Nanobody variants against a Roseobacteraceae AraC/XylS-type domain

The target was an AraC/XylS-type helix-turn-helix domain-containing protein from Roseobacteraceae. The site comprised its N-terminal strand, neighbouring loops and several helices. Structures and outcomes alike were computed, with no assay behind any verdict.

Target sequence: MHRRIDVAELAALAGLSESWLTRAFKQSLGTTPQRWLTQLRVEAAMGLMTDTPMGLAEIAAAVGFADQAHLTRAFRAAQGETPGAWRKARTRVIASNHGSLVQERP

Starting nanobody sequence: QVQLVEYGGGSVQAGGYLRLSCVASGSIYLFPILGWYRQAPGKERELVASIRTLGGTNYADSVKGRFTISRDNAKNTVYLQMNSLKPEDTAVYYCAAARITRDFSIYWGQGTQVTVSS

This is the structural model for those sequences.
Amino acid sequence: MHRRIDVAELAALAGLSESWLTRAFKQSLGTTPQRWLTQLRVEAAMGLMTDTPMGLAEIAAAVGFADQAHLTRAFRAAQGETPGAWRKARTRVIASNHGSLVQERP
Amino acid sequence: QVQLVEYGGGSVQAGGYLRLSCVASGSIYLFPILGWYRQAPGKERELVASIRTLGGTNYADSVKGRFTISRDNAKNTVYLQMNSLKPEDTAVYYCAAARITRDFSIYWGQGTQVTVSS
């Protein structure tokens, strides 16, 4: 079973205080509900890129971006490089760390 | 739709331990936040623990140091290790998964009973 929730309920599940949601969003910490949600989507995308073979367009839809272009802009703003470049660098590191070629992922 | 199934509930004496599992019917990477809630009879459902995709965790004050949430992405499973159990931990425990597509949704399992006797 499931139900819709608002951003406050989502933040509570993430362990953010109601006080943080009410006050910090306003001004002092420089973050907004929309900016926080974008960061959470980028984090989810990073997990999918690292641990699954999902393509970037599929990932964008799965984590709530409008399209791959939207994911790319948000990801670059957060991480400093495109999702493709970020993923490619991580793939080489993973293969290197195993001491032999990665069997699956390529 | 996503199904969540909890395992590992049961009866245990105070001071004991249990490990709960929650298996999802699809990839848990689709849920940026996974967690456990509990509800004792006549009380509100309360958050026990949550875990984010990159590993950040949060715990209710009443369980800090005793409970540990973790995830096994390959098995699409989230765990709750419950140590040093107390009678006040007696509740139905629910696995929860939050999705943040265009709408925000929370998905629940059917729950598993945990009973801690003195």

Numbering runs sequentially along each chain, not by an antibody scheme. Every swap was made in the nanobody, on the best design so far (the incumbent).

Variant 1. Leu30→Phe changed a CDR1 residue that only grazed target Ala62. The variant was predicted to match the incumbent as a binder and was not kept. The ring packed on target Leu48, Met54 and Ala62, so added hydrophobic contact was apparently not enough for a gain.

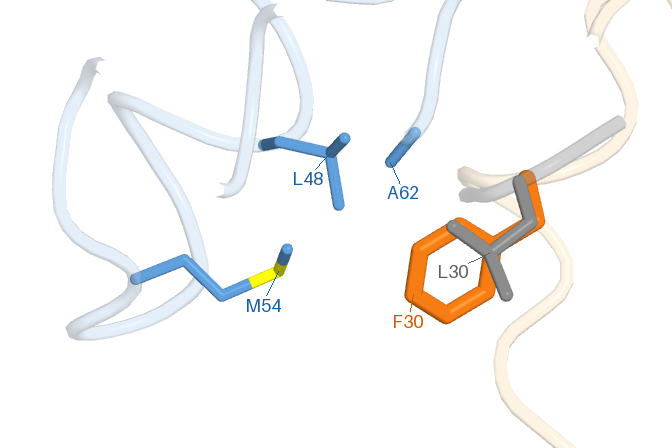
Leu30→Phe with target Leu48, Met54 and Ala62; in close-ups the old side chain is gray, the new one orange and the target's residues blue. The close-ups each come from a single predicted structure, whose polar contacts are dashed; the description keeps to bonds found in a majority of the models.

Variant 2. Ile106→Trp replaced a CDR3 residue that packed on target Ile5 and made a backbone hydrogen bond with target Arg3. The swap disfavored predicted binding and was dropped. No reliable pose emerged; the indole may have been too bulky to lie against the target's strand.

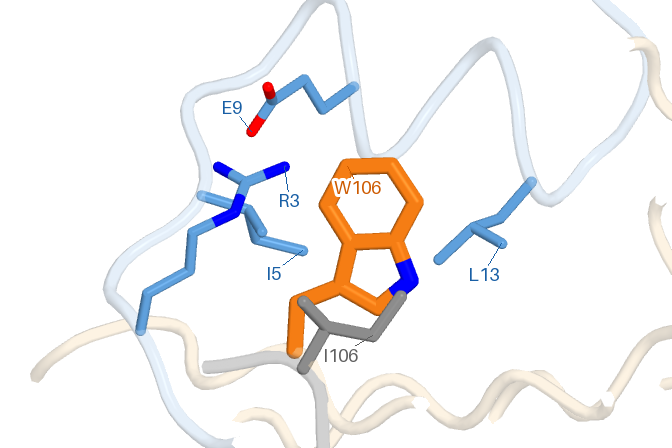
Ile106→Trp with target Arg3, Ile5, Glu9 and Leu13.

Variant 3. Leu54→Trp enlarged a CDR2 side chain resting on target Glu43 and Met46. The outcome was no real change in computed binding, and the incumbent stayed. Tryptophan kept those partners and reached target Gly47, suggesting spare room but little reward for filling it.

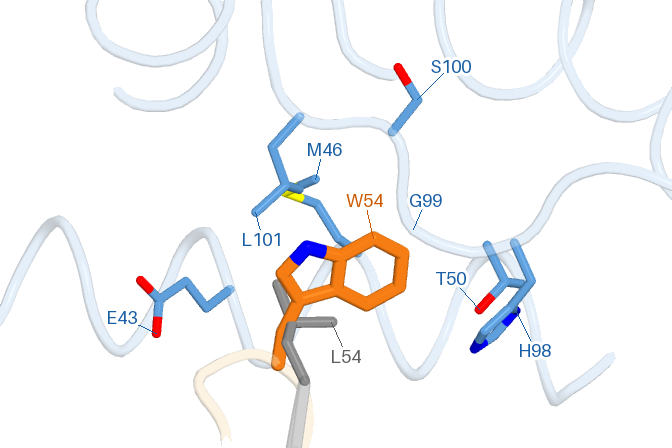
Leu54→Trp with target residues including Glu43, Met46 and Thr50.

Variant 4. Ile33→Leu reshaped a CDR1 side chain packed on target Leu10, Leu13 and Ala14. No effect on affinity was expected, and isoleucine stayed. Leucine lost target Leu10, while nanobody Tyr37 gained a hydrogen bond to the backbone of target Leu13. Small adjustments around an equally sized side chain may have balanced out.

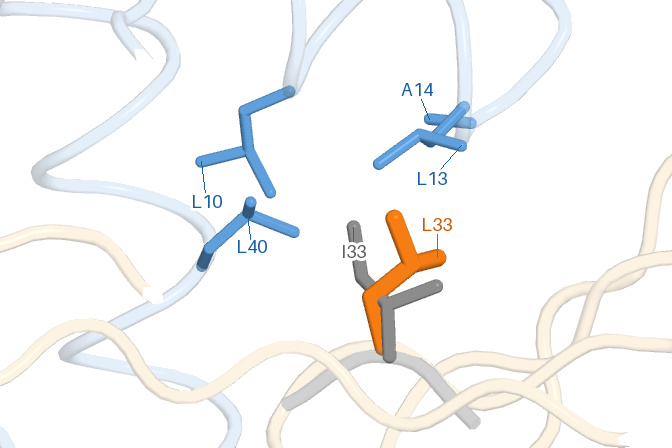
Ile33→Leu with target Leu10, Leu13, Ala14 and Leu40.

Variant 5. Thr101→Gly removed a CDR3 side chain from a residue whose backbone hydrogen-bonded to target Arg41. The variant was predicted to outperform the incumbent and replaced it. The bond survived, so the contacts did not explain the gain; glycine may have let the loop bend with less strain.

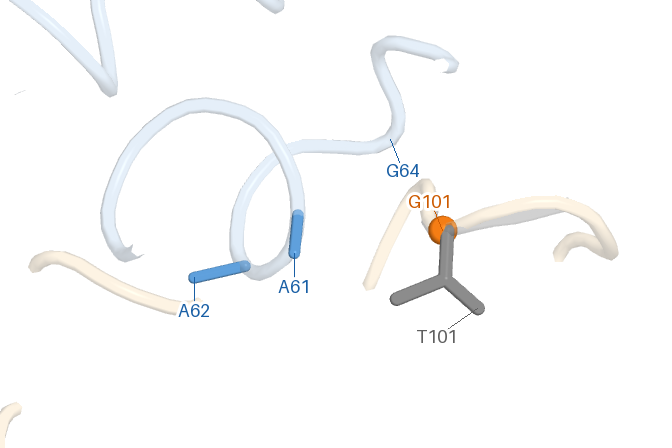
Thr101→Gly with target Ala61, Ala62 and Gly64.

Variant 6. Tyr29→Ala trimmed a CDR1 ring lying on target Gly47, Leu48 and Asp51. The swap favored modelled binding and was carried forward. Alanine only brushed those residues and target Thr52. The ring had perhaps crowded this helix end more than it had gripped it.

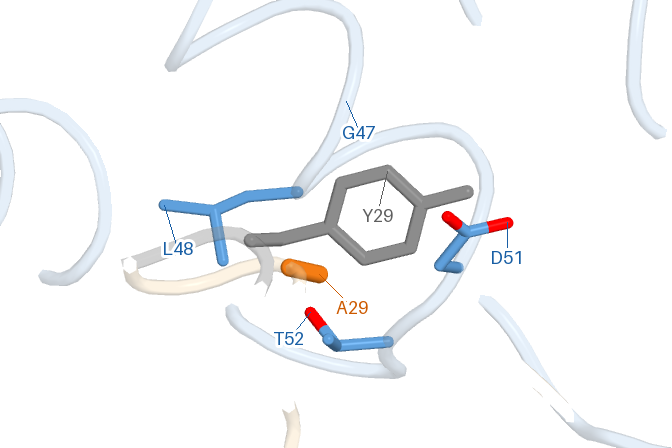
Tyr29→Ala with target Gly47, Leu48, Asp51 and Thr52.

Variant 7. Ile106→Gly removed the CDR3 side chain that packed on target Ile5, beside the backbone bond to target Arg3. The outcome was a large loss of predicted binding, and the incumbent stood. The bond remained, but the packing vanished, as did that of nanobody Asp103 on target Arg4. Strand pairing probably needed hydrophobic support and a stiffer backbone than glycine offered.

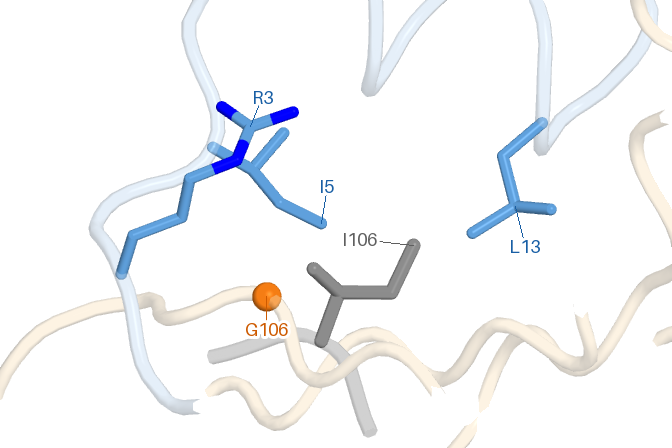
Ile106→Gly with target Arg3, Ile5 and Leu13.

Variant 8. Ile33→Val shortened a CDR1 side chain that by then touched target Leu10, Leu13, Ala14 and Leu40. The expected effect on affinity was detrimental, so it was dropped. Both this residue and nanobody Phe104 lost target Leu10. Since leucine had given up that contact without penalty, valine's smaller volume was the likelier cause.

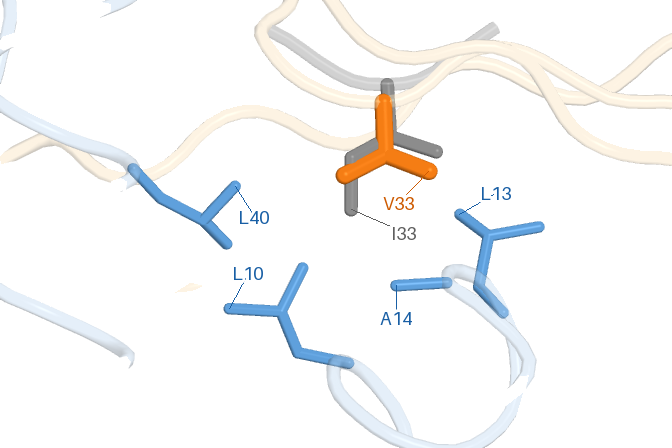
Ile33→Val with target Leu10, Leu13, Ala14 and Leu40.

Variant 9. Ser105→Thr added a methyl group to a CDR3 residue skimming target Arg3, Arg4 and Ile5. The variant was modelled as the incumbent's equal and was not kept. Threonine packed on target His2, while nanobody Phe104 lost target Leu10. Either small polar residue seemed compatible with the strand.

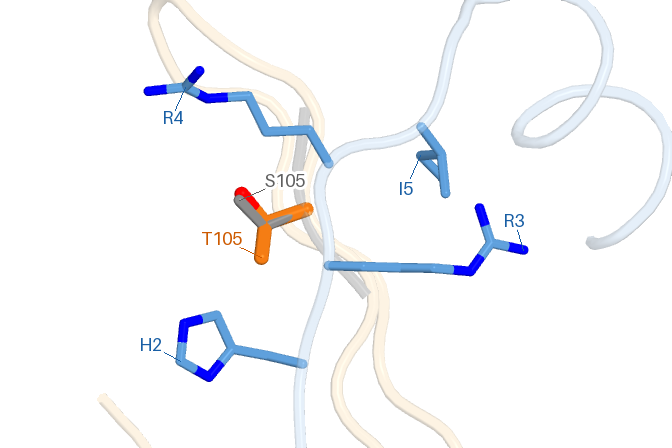
Ser105→Thr with target His2, Arg3, Arg4 and Ile5.

Variant 10. Phe104→Met replaced a CDR3 ring packed on target Ile5, Asp6, Val7, Leu10 and Leu37, at a residue also paired with the Ile5 backbone. The swap was neutral for predicted binding, and phenylalanine stayed. Methionine kept everything except target Leu10, suggesting that a long hydrophobic chain could stand in for the ring.

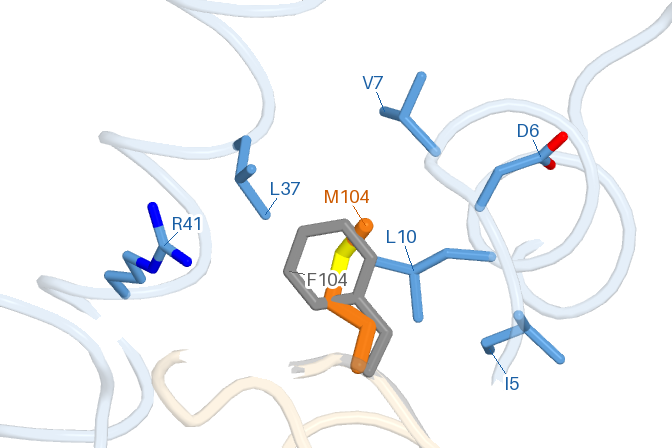
Phe104→Met with target residues including Ile5, Val7, Leu10 and Leu37.

Variant 11. Ile100→Trp enlarged a CDR3 side chain set among target Leu10, Leu40 and Arg41. The outcome was a large loss of computed binding, and the swap was discarded. The complex could not be modelled with confidence, plausibly because the indole did not fit between the helices.

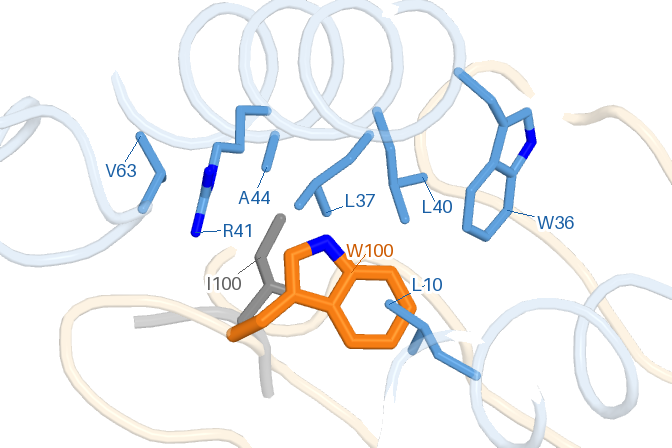
Ile100→Trp, laid onto the earlier design's pose, with target residues including Leu10, Trp36, Leu40 and Arg41.

Variant 12. Gly56→Arg added a charged side chain at a CDR2 position with no consistent target contact. The predicted effect on affinity was beneficial, and the variant became the incumbent. Arginine found no lasting partner either, so the contacts left the gain unexplained.

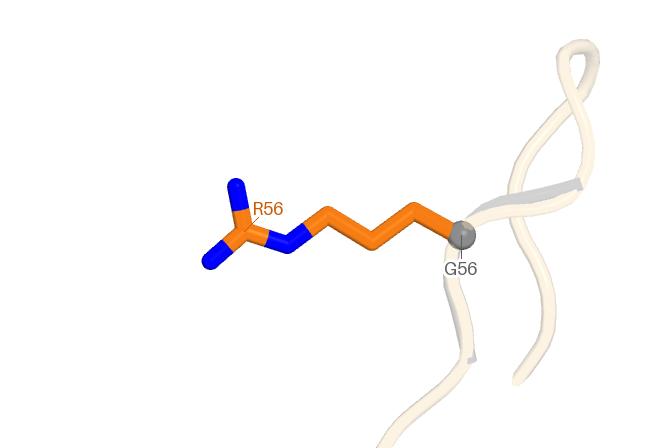
Gly56→Arg, with no target residue close enough to be drawn.

Variant 13. Phe104→Val shrank the CDR3 side chain spanning target Ile5, Asp6, Val7, Leu10 and Leu37. The incumbent was predicted to remain by far the better binder. Valine kept the backbone bond but packed only on target Ile5 and Leu10, and nanobody Pro32, Thr53 and Ile100 also lost contacts. Unlike methionine, it was probably too short to reach target Val7 and Leu37.

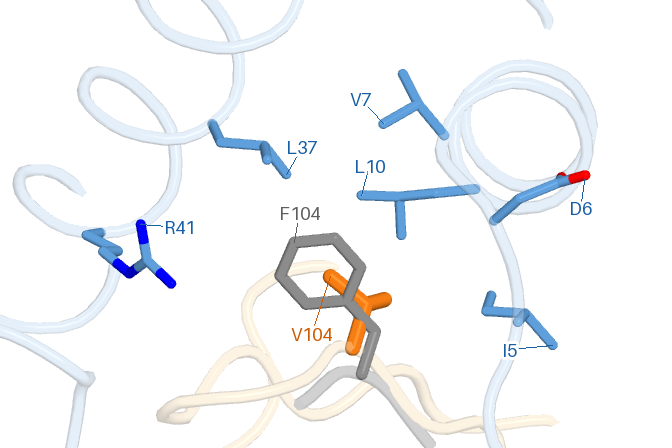
Phe104→Val with target residues including Ile5, Val7, Leu10 and Leu37.

Variant 14. Thr53→Ser removed a methyl group from a CDR2 residue packed on target Glu43 and Ala44. The swap had a neutral influence on modelled binding and was not adopted. Serine made only glancing contact with both, so this packing apparently contributed little.

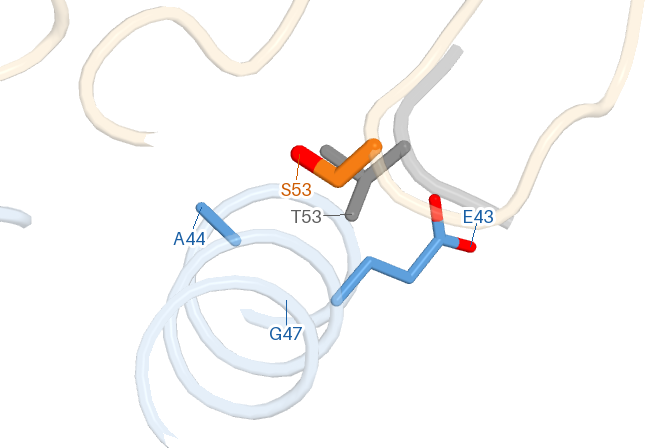
Thr53→Ser with target Glu43, Ala44 and Gly47.

Variant 15. Thr53→Arg put a long, positive side chain at the same spot, against target Glu43 and Ala44. The outcome was a loss of predicted binding, and threonine stayed. Arginine packed on target Glu43 and Gly47 without forming a salt bridge. Nanobody Pro32 lost target Ala44, and nanobody Asn73 lost its hydrogen bond to target Asp51, suggesting that the bulk displaced neighbouring loops.

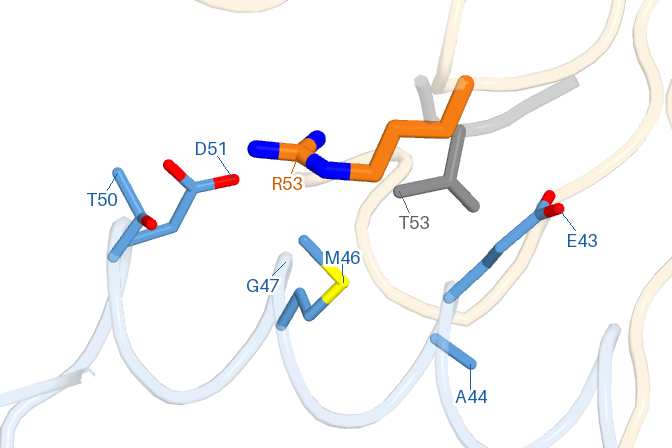
Thr53→Arg with target residues including Glu43, Ala44, Gly47 and Asp51.

Variant 16. Ser105→Pro altered the CDR3 residue lightly touching target Arg3, Arg4 and Ile5. The expected effect on affinity was strongly detrimental, and the swap was dropped. The nanobody took a different pose, in which proline had no stable target contact. Its constrained backbone and missing amide hydrogen probably disrupted the strand that serine and threonine both allowed.

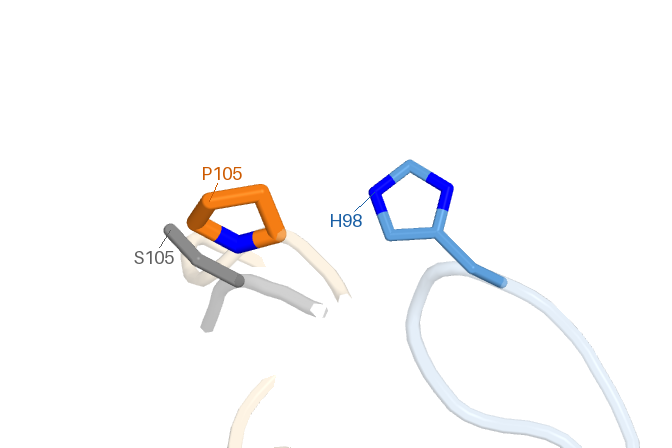
Ser105→Pro, with the old binder laid onto the new pose and target His98 drawn.

Variant 17. Ile100→Gln placed a polar amide at the CDR3 position then packed on target Leu10, Leu40, Arg41 and Val63. The incumbent was computed to be much the better binder and stayed. No dependable pose was found. Together with tryptophan, this suggested a pocket needing both hydrophobicity and modest size.

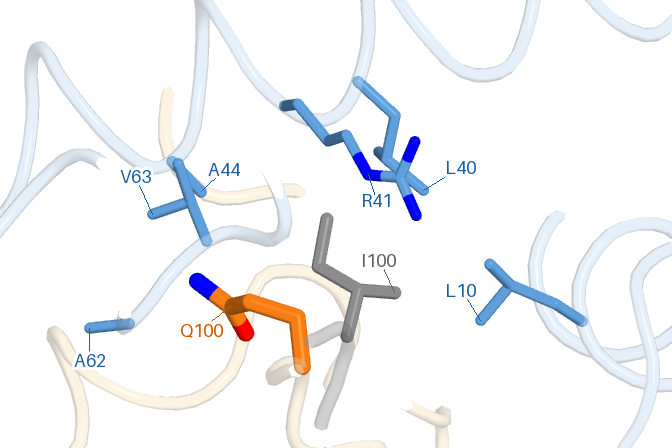
Ile100→Gln with target residues including Leu10, Leu40, Arg41 and Val63.

Variant 18. Ile106→Val shortened the CDR3 residue resting on target Ile5 and paired with the backbone of target Arg3. The swap was neutral for predicted binding, and isoleucine stayed. Valine kept the bond and packed on target Arg3, Ile5 and Leu13. A compact, branched side chain seemed to suffice where glycine and tryptophan had not.

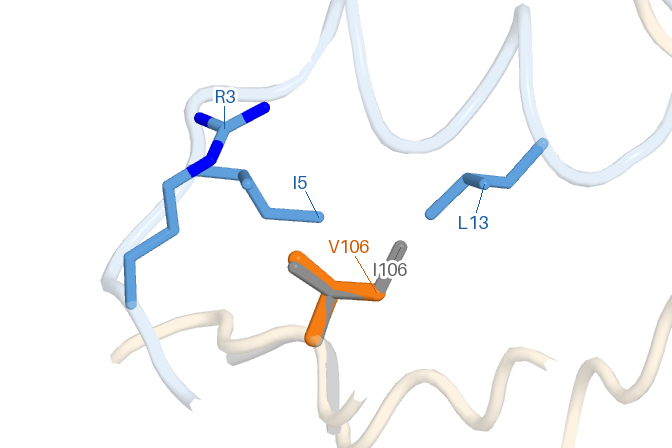
Ile106→Val with target Arg3, Ile5 and Leu13.

The best design overall was variant 12, carrying Tyr29→Ala + Gly56→Arg + Thr101→Gly. It was predicted to bind far better than the starting nanobody, although confidence in its modelled interface was only moderate.

Final nanobody sequence: QVQLVEYGGGSVQAGGYLRLSCVASGSIALFPILGWYRQAPGKERELVASIRTLGRTNYADSVKGRFTISRDNAKNTVYLQMNSLKPEDTAVYYCAAARIGRDFSIYWGQGTQVTVSS

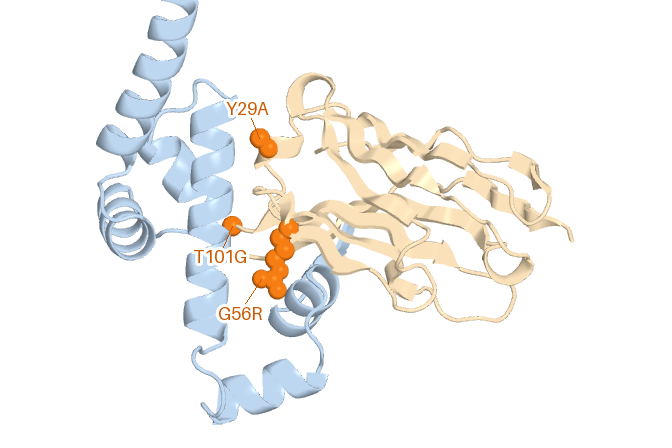
The whole final complex, with the target pale blue, the nanobody pale orange and the side chains that differ from the start as orange spheres.

The predictions favored a binder that paired with the target's N-terminal segment and set well-fitted hydrophobic side chains against its helices. Nanobody Phe104, Ile106 and Trp108 made backbone bonds to target Ile5, Arg3 and Met1, respectively. Salt bridges from nanobody Asp103 to target Arg4 and from nanobody Arg52 to target Glu43 were also present, but were never tested by a swap.

Nanobody positions 33, 100, 104 and 106 appeared to carry the hydrophobic core. Position 100 favored isoleucine against target Leu10, Leu40 and Val63. Position 104 needed the reach of phenylalanine or methionine, position 106 took isoleucine or valine, and position 33 took isoleucine or leucine.

Elsewhere on the nanobody, the predictions favored alanine at 29, glycine at 101 and, for unclear reasons, arginine at 56, with serine or threonine at 53 and 105. Larger aromatics at 30 and 54 brought no computed gain. They argued against tryptophan or glutamine at 100, tryptophan or glycine at 106, valine at 33 or 104, arginine at 53 and proline at 105.